Interviewer: The target is the DUF7344 domain-containing protein from Natrinema: MRQPHSTHLETDTVFAILSNPTDRSVVRYLCTVRETTVRELARQIATSERNDAPSEAGPTARPAVVTALHHNHLPRLDTHAVVSYDDSADNVTRGANFEEIEAFVEPLEARHVE

The starting nanobody, numbered sequentially along its chain, is: QVQLVESGGGPVEAGGSLRLSCAASGRIPRNLIMAWFRQAPGKEREFLSVLMIRSGLASIADSVKGRFTMSRDPAKITVYLQMNGLKPEDTAVYYCAATDILRSNNVFKAEEYDDWGQGTQVTVSS

The predicted pose of the binder on its target:
């Protein structure tokens, strides 16, 4: 069973997440949606991290990224309550500590509204 | 790209304190992080601390937590390493380093930093 989680992220954990490109991308995507799947995350990460031409059918989730999300990144982010990850439902939502990490994640491209 | 200039090193007696400074200039990335490393004689370079310039958030290595503190002056893009309770084993060359956190894969590793200062010697006498 899960251990009780702190209601606060340790500073070292924040730096570890922000300096991991995959963890960073998961957090950034969840800033724009409240709920997603592992496959959708993998597609978004592949699009964000590659400058190679995407497939003509559009970006697809790479199997290696799906595997890394499922076995490495999402369980770790869930342990810190940054995400809530239900591997049986292929479902990822914001966790109780998401707002703490969100404060340090800024868009790479500031959108000019006007 | 980023030019770094350390200062504040020198000899100090055991139990004493020093404050190192590192000023950054040049092409400053938006998401600049700055870090302190040290290299003692015959040892590999050791991570000490990292700070995110825009937020002031800092992480300190466990080996020096409670004795060392990292801070910034946001007006000058300068970081400081306050070192208290110095011991002879703190004798090393102290280096300032910088990179863009969005291009890093691990901010705790020296090889992830693009820009380095020349280093400043700290010598702690017993």
């Amino acid at each position: 069973m899960r251990q009780p989680h702190s209601t606060h992220l340790e500073t070292d954990t924040v730096f570890a997440i922000l300096s991991n490109p995959t963890d960073r991308s998961v957090v950034r995507y969840l800033c724009t949606v409240r709920e997603t799947t592992v496959r959708e995350l993998a597609r978004q990460i592949a699009t964000s991290e590659r400058n190679d031409a995407p497939s003509e059918a559009g970006p697809t989730a790479r199997p290696a990224v799906v595997t890394a999300l499922h076995h490495n990144h999402l369980p770790r982010l869930d342990t810190h309550a940054v995400v809530s990850y239900d591997d049986s439902a292929d479902n990822v939502t914001r966790g109780a500590n998401f707002e703490e990490i969100e404060a340090f994640v800024e868009p790479l491209e500031a959108r000019h509204v006007e | 790209q980023v030019q770094l200039v350390e200062s504040g090193g020198g000899p100090v007696e055991a139990g004493g304190s020093l404050r190192l400074s590192c000023a950054a200039s040049g092409r400053i990335p938006r998401n600049l992080i700055m870090a302190w490393f040290r290299q003692a004689p015959g040892k590999e370079r050791e991570f000490l601390s990292v700070l995110m310039i825009r937020s002031g958030l800092a992480s300190i290595a466990d080996s020096v937590k409670g004795r060392f503190t990292m801070s910034r002056d946001p007006a000058k893009i300068t970081v400081y390493l306050q070192m208290n309770g110095l011991k002879p084993e703190d004798t090393a060359v102290y280096y300032c380093a910088a990179t863009d956190i969005l291009r890093s894969n691990n901010v705790f590793k020296a090889e992830e930093y693009d820009d380095w200062g020349q280093g400043t010697q700290v010598t702690v006498s017993s």

Every structure and every effect on binding here comes from modeling, not measurement.

In the first step, which direction does binding move with V107L in CDR3?

Designer: Downward, as predicted. The binder's V107 rests against the target's F15 and S19, and leucine reaches the same residues. The binder also gains a salt bridge from K65 to target D12 and a contact from N105 to target P21, so the contacts don't explain the decline. We keep valine.

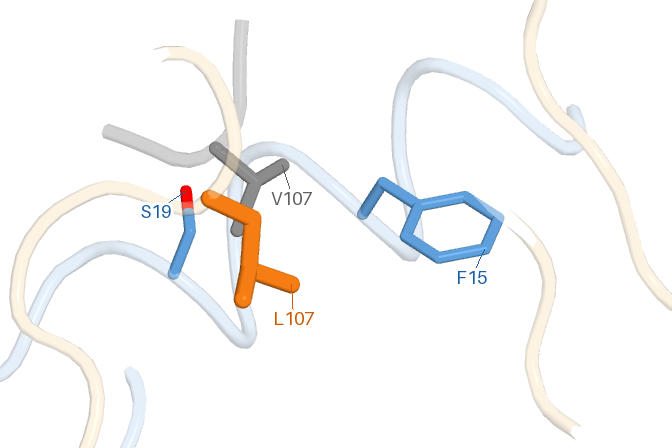
V107L beside target F15 and S19, with the old side chain in gray, the new one in orange and target residues in blue. In every panel, a dashed line is a polar contact in that particular model; a bond that most other predictions lack is treated as absent in the text.

Interviewer: Rate S104T with N106R, both in CDR3: helps, hurts, or neutral?

Designer: Hurts badly, in the prediction. The binder's S104 only grazes target S19, P21 and R24, and its N106 grazes S19. With both enlarged, the model finds no reliable binding arrangement. Crowding is plausible, but I can't assign it to either replacement.

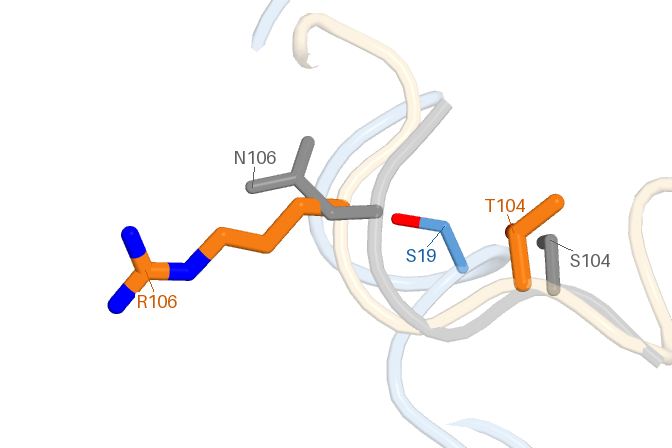
S104T and N106R with target S19.

Interviewer: Which direction does affinity move with S104H alone?

Designer: Predicted affinity falls sharply. Serine's light contacts give way to a complex that can't be placed with confidence. This time position 104 is isolated, and I infer that there is too little room for a ring. A residue with faint contacts can still matter by being small.

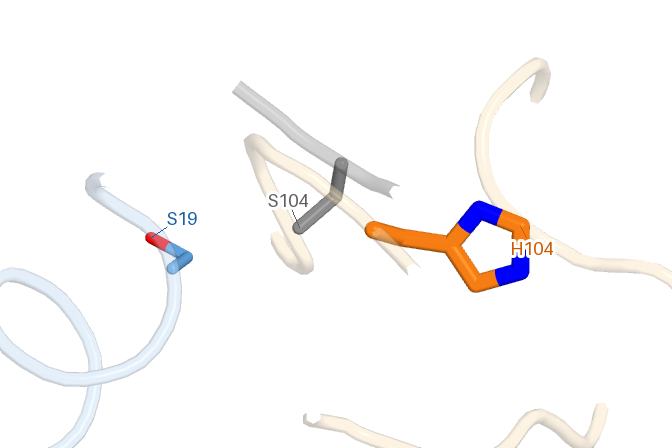
S104H with target S19.

Interviewer: With V50L and F108L, would the binder hold the target more firmly?

Designer: No, less firmly, the model says. V50 in CDR2 leans on target F15, and F108 in CDR3 covers target A16. The variant has no dependable pose. Both sites stay hydrophobic, which suggests shape matters too, though either replacement could be responsible.

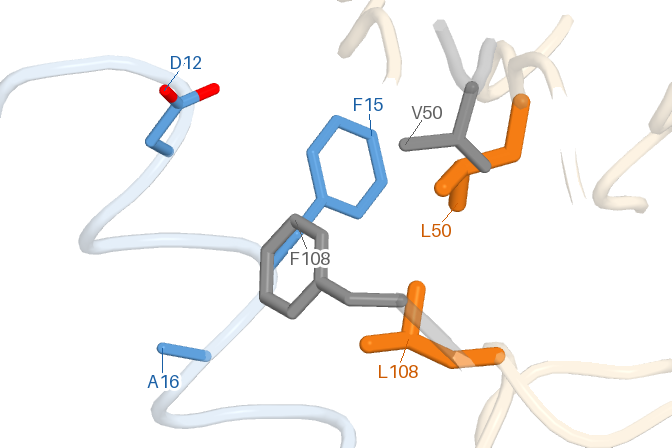
V50L and F108L with target D12, F15 and A16.

Interviewer: Which way does binding go with L57F in CDR2?

Designer: Steeply downward, by prediction. The binder's L57 nestles among target T11, V14, F15 and F104, a largely nonpolar patch. With phenylalanine, no convincing complex emerges. A broad, rigid ring probably can't fit where the aliphatic side chain does.

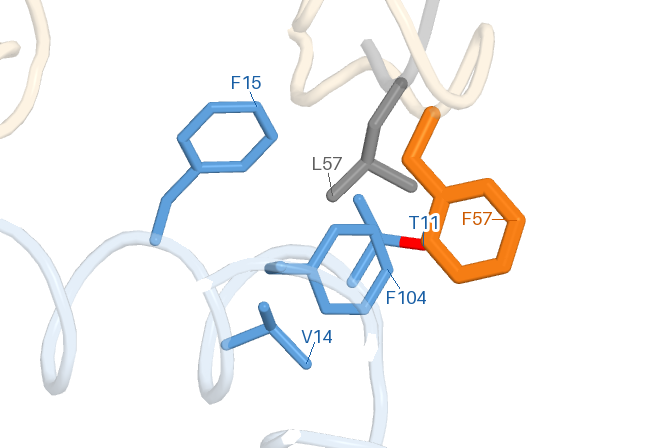
L57F with target T11, V14, F15 and F104.

Interviewer: How do you rate I101W in CDR3?

Designer: It is predicted to hurt a great deal. The binder's I101 lies against target L18 and S19, while its backbone hydrogen-bonds to target R24. Tryptophan leaves the pose uncertain. Its bulk may push the loop away from the place where those contacts form.

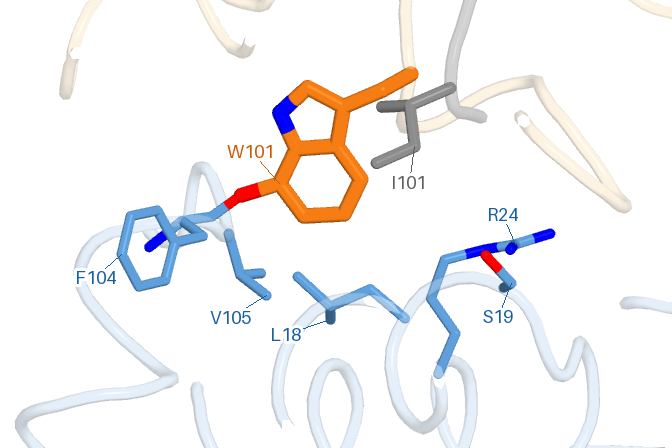
I101W with target L18, S19, R24, F104 and V105.

Interviewer: And where does affinity go with I101S?

Designer: Far down again in the prediction, and the pose is no longer trustworthy. Serine has the backbone atoms to bond with target R24, but little nonpolar surface to offer target L18. Together with tryptophan, that suggests the site needs a hydrophobic side chain of moderate size.

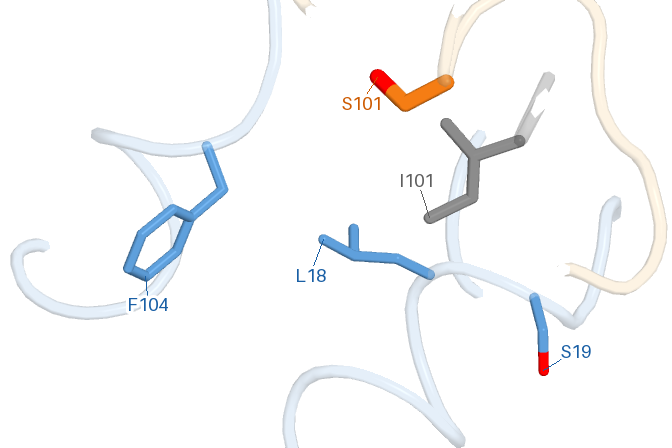
I101S with target L18, S19 and F104.

Interviewer: Would N31I in CDR1 give a firmer hold?

Designer: No, the expected hold is weaker. The binder's N31 has no consistent contact with the target, yet isoleucine leaves the model unsure how the partners meet. The contacts don't account for that. An effect on the loop's shape is possible.

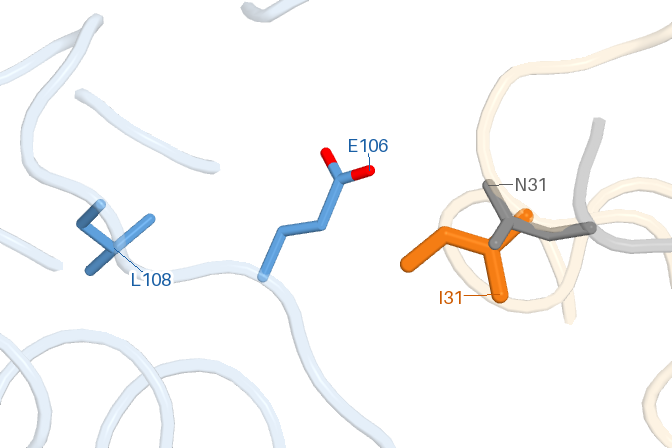
N31I with target E106 and L108.

Interviewer: Which direction does binding take with L102W and N106T in CDR3?

Designer: Downward, as modeled. The binder's L102 touches target R24 and hydrogen-bonds to it through the backbone, while N106 just brushes target S19. No settled arrangement survives the pair. Tryptophan can stack on arginine in principle, but its size, or threonine's branching, may disturb this loop. The starting sequence is still the working design.

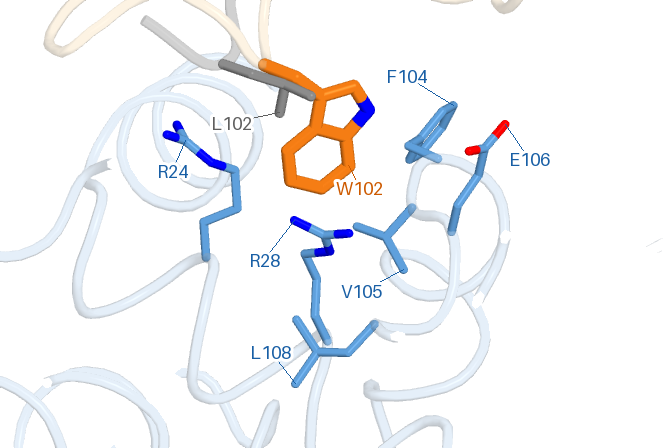
L102W with target R24, R28, F104, V105, E106 and L108.

Interviewer: Does T99V in CDR3 help, hurt, or do neither?

Designer: It helps, according to the prediction. Neither threonine nor valine keeps contact with the target, but other binder residues gain: N31 meets target L108, N105 meets target P21, and N106 forms a backbone-to-backbone hydrogen bond with target S19. Valine keeps threonine's shape while trading a hydroxyl for a methyl, so it may seat the loop better from within. T99V enters the working design.

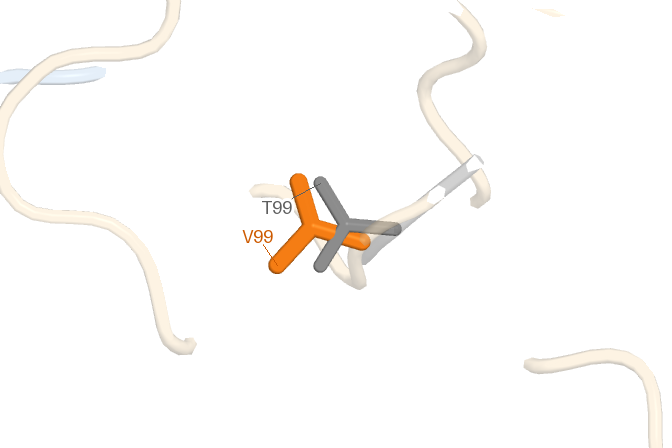
T99V, with no target residue close enough to be drawn.

Interviewer: What happens to affinity with R54N in CDR2?

Designer: Predicted affinity stays about where it is. In the working design, the binder's R54 touches target P107 and hydrogen-bonds to its backbone, whereas at the start it paired with target E106. The shorter asparagine makes no lasting contact. Arginine's shifting partners seem to contribute little, but with nothing gained, R54 stays.

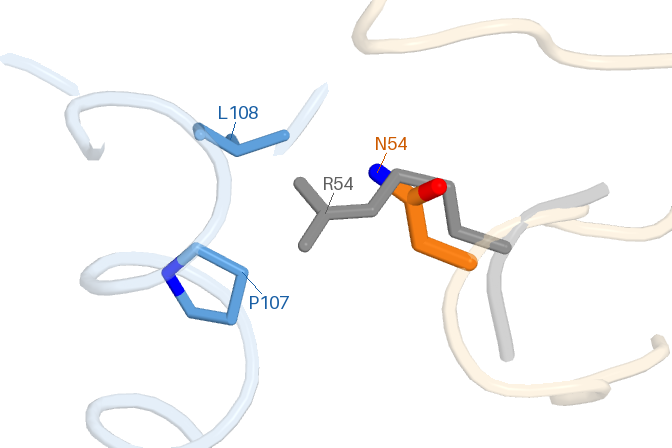
R54N with target P107 and L108.

Interviewer: Would the binder hold on more firmly with I101L?

Designer: Yes, more firmly, in the model. Leucine retains the contacts with target L18 and S19 and the backbone bond to target R24. Binder positions 31, 101 and 102 all let go of target L108. Meanwhile, binder R30 gains a salt bridge to target E106, and binder N105 bonds backbone to backbone with target S19.

Leucine has isoleucine's size but branches farther from the main chain. I infer that it supplies the nonpolar surface serine lacks, without tryptophan's bulk, and lets the loop settle closer to S19. We carry I101L forward.

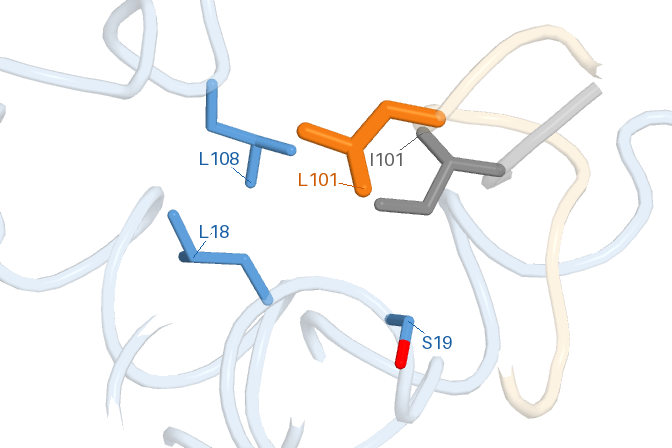
I101L with target L18, S19 and L108.

Interviewer: Which way does binding move with R30Q in CDR1 and E112D in CDR3?

Designer: Upward, by prediction. Binder position 30 gives up its salt bridge and only skims target E106 as glutamine. Position 112 has no steady contact as either acid. Elsewhere, the binder's S104 gains a hydrogen bond to target R24. That may contribute, but neither replacement can take the credit alone. Both join the working design.

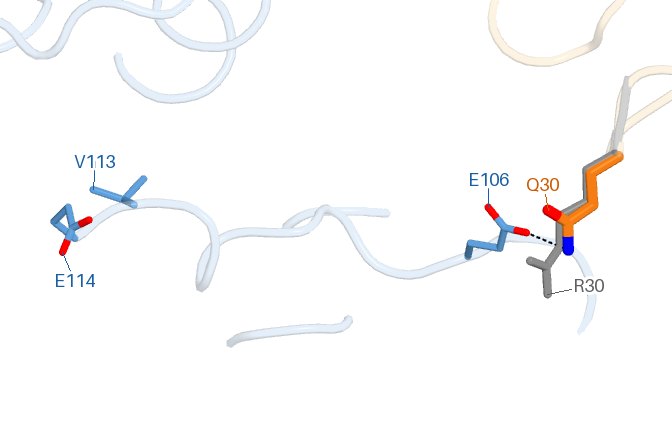
R30Q with target E106, V113 and E114.

Interviewer: How does S104R rate?

Designer: It hurts severely in the prediction. The binder's S104 now hydrogen-bonds to target R24 through both backbone and side chain. With arginine, the model can't place the binder reliably. A long, positive side chain would probably crowd the site and repel R24. Crowding would also fit the results with histidine and with the threonine-containing pair.

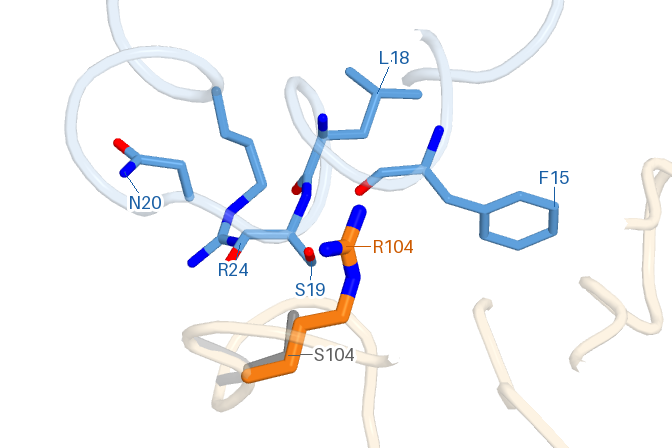
S104R laid onto the earlier design's pose, with target F15, L18, S19, N20 and R24.

Interviewer: Which direction does affinity take with N106G?

Designer: Neither; the predicted affinity is roughly level. The binder's N106 hardly touches target S19 in the working design. Glycine makes a backbone-to-backbone hydrogen bond there, but binder N105 and V107 lose their own backbone bonds to S19. It looks like an exchange within the loop, with the asparagine side chain dispensable. We leave N106 in place.

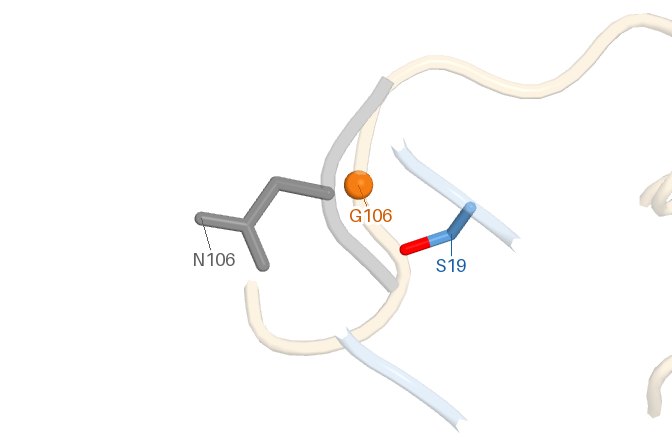
N106G with target S19.

Interviewer: Would Q30K with V107Y tighten the hold?

Designer: No, it is predicted to be much looser. The binder's Q30 only skims target E106, while V107 sits against target F15 and S19 and bonds to S19 through its backbone. The variant yields no credible pose. I suspect tyrosine's bulk, since even leucine was unfavorable at 107, but this step doesn't separate it from the lysine.

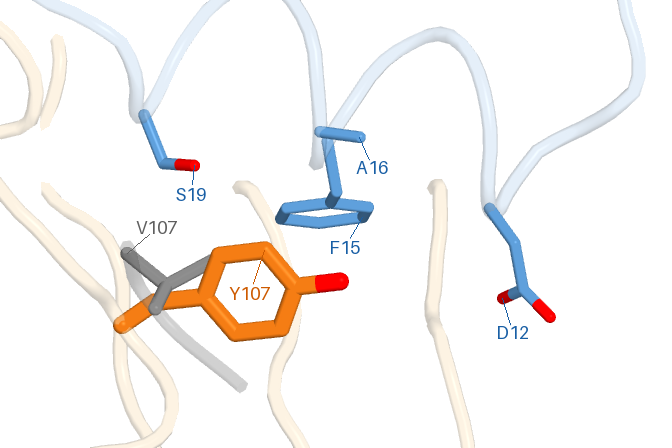
V107Y with target D12, F15, A16 and S19.

Interviewer: Where does binding go with Q30R and R54N together?

Designer: It stays essentially flat in the model. Binder R54, which pairs with target E106 in the working design, loses that salt bridge as asparagine, and the restored R30 forms one instead. The target's glutamate changes partners with no evident benefit, so the working design keeps Q30 and R54.

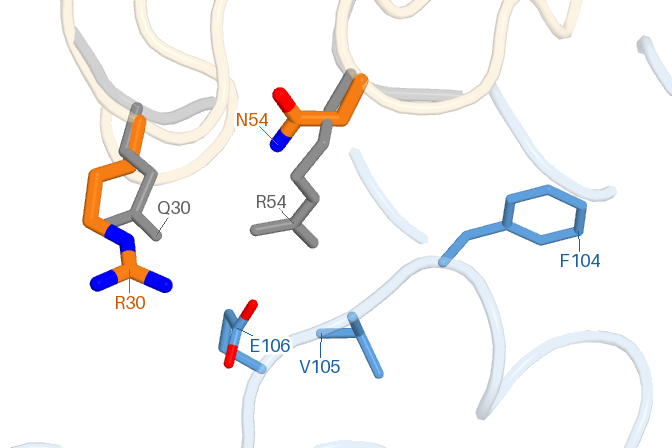
Q30R and R54N with target F104, V105 and E106.

Interviewer: Rate S59R in CDR2.

Designer: It hurts heavily, as computed. The binder's S59 sits against target F15, and in the starting design it also hydrogen-bonded to target D12. Arginine might seem a natural partner for that aspartate, yet the complex loses any well-defined pose. The space beside F15 is probably too tight.

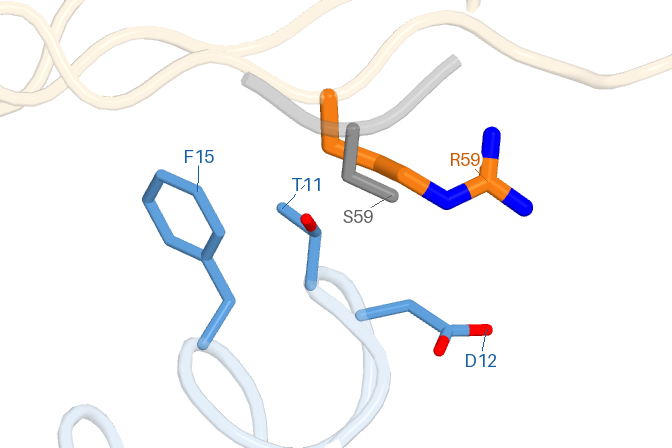
S59R with target T11, D12 and F15.

Interviewer: Which direction does affinity move with L57I?

Designer: Nowhere much, by prediction. Isoleucine keeps leucine's contacts with target V14, F15 and F104 but loses target T11. Binder A58 picks up a backbone hydrogen bond to T11, and binder N106 gains one to the backbone of target S19. The patch seems to accept either aliphatic shape, unlike phenylalanine's ring. L57 stays.

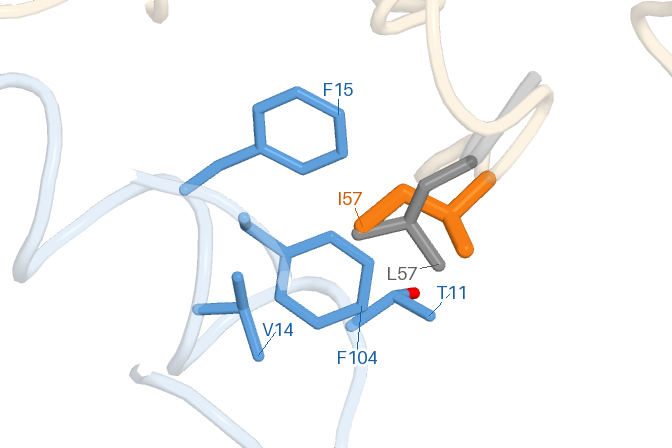
L57I with target T11, V14, F15 and F104.

Interviewer: Which design comes out best overall?

Designer: The working design with R30Q, T99V, I101L and E112D. Its predicted binding is far better than that of the start, and its interface is modeled with confidence.

Its sequence is: QVQLVESGGGPVEAGGSLRLSCAASGRIPQNLIMAWFRQAPGKEREFLSVLMIRSGLASIADSVKGRFTMSRDPAKITVYLQMNGLKPEDTAVYYCAAVDLLRSNNVFKAEDYDDWGQGTQVTVSS

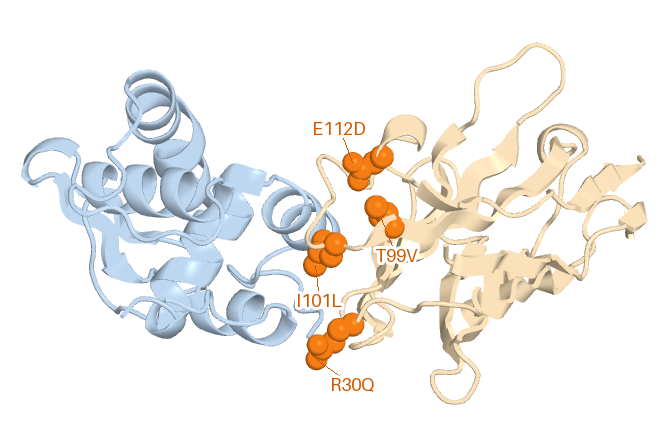
The whole final complex, with the target in pale blue, the binder in pale orange and the side chains that differ from the start as orange spheres.

Interviewer: So what does this target want from a binder?

Designer: The predictions favor a close nonpolar fit around the target's helical F15, which is surrounded by binder V50, M52, L57, S59, V107 and F108. Binder M52, S55 and L57 also cover target F104. Position 57 suits leucine or isoleucine, 59 does better with serine than arginine, and 107 prefers valine to leucine.

They also favor a CDR3 fastened to target S19 and R24, largely through its backbone. Binder L101, L102 and S104 bond to R24, while N105 and V107 bond to S19. That arrangement does best with leucine at 101 against target L18, a small serine at 104, and valine at 99, away from the target. Salt bridges to target E106 appear to be a lesser concern.

What the predictions discourage is added bulk in this snug interface: large rings at binder positions 57, 101 or 104, and arginine at 59 or 104. They also count against shrinking 101 to a small polar residue, or assuming that a position such as 31 is free to change because it makes no steady contact.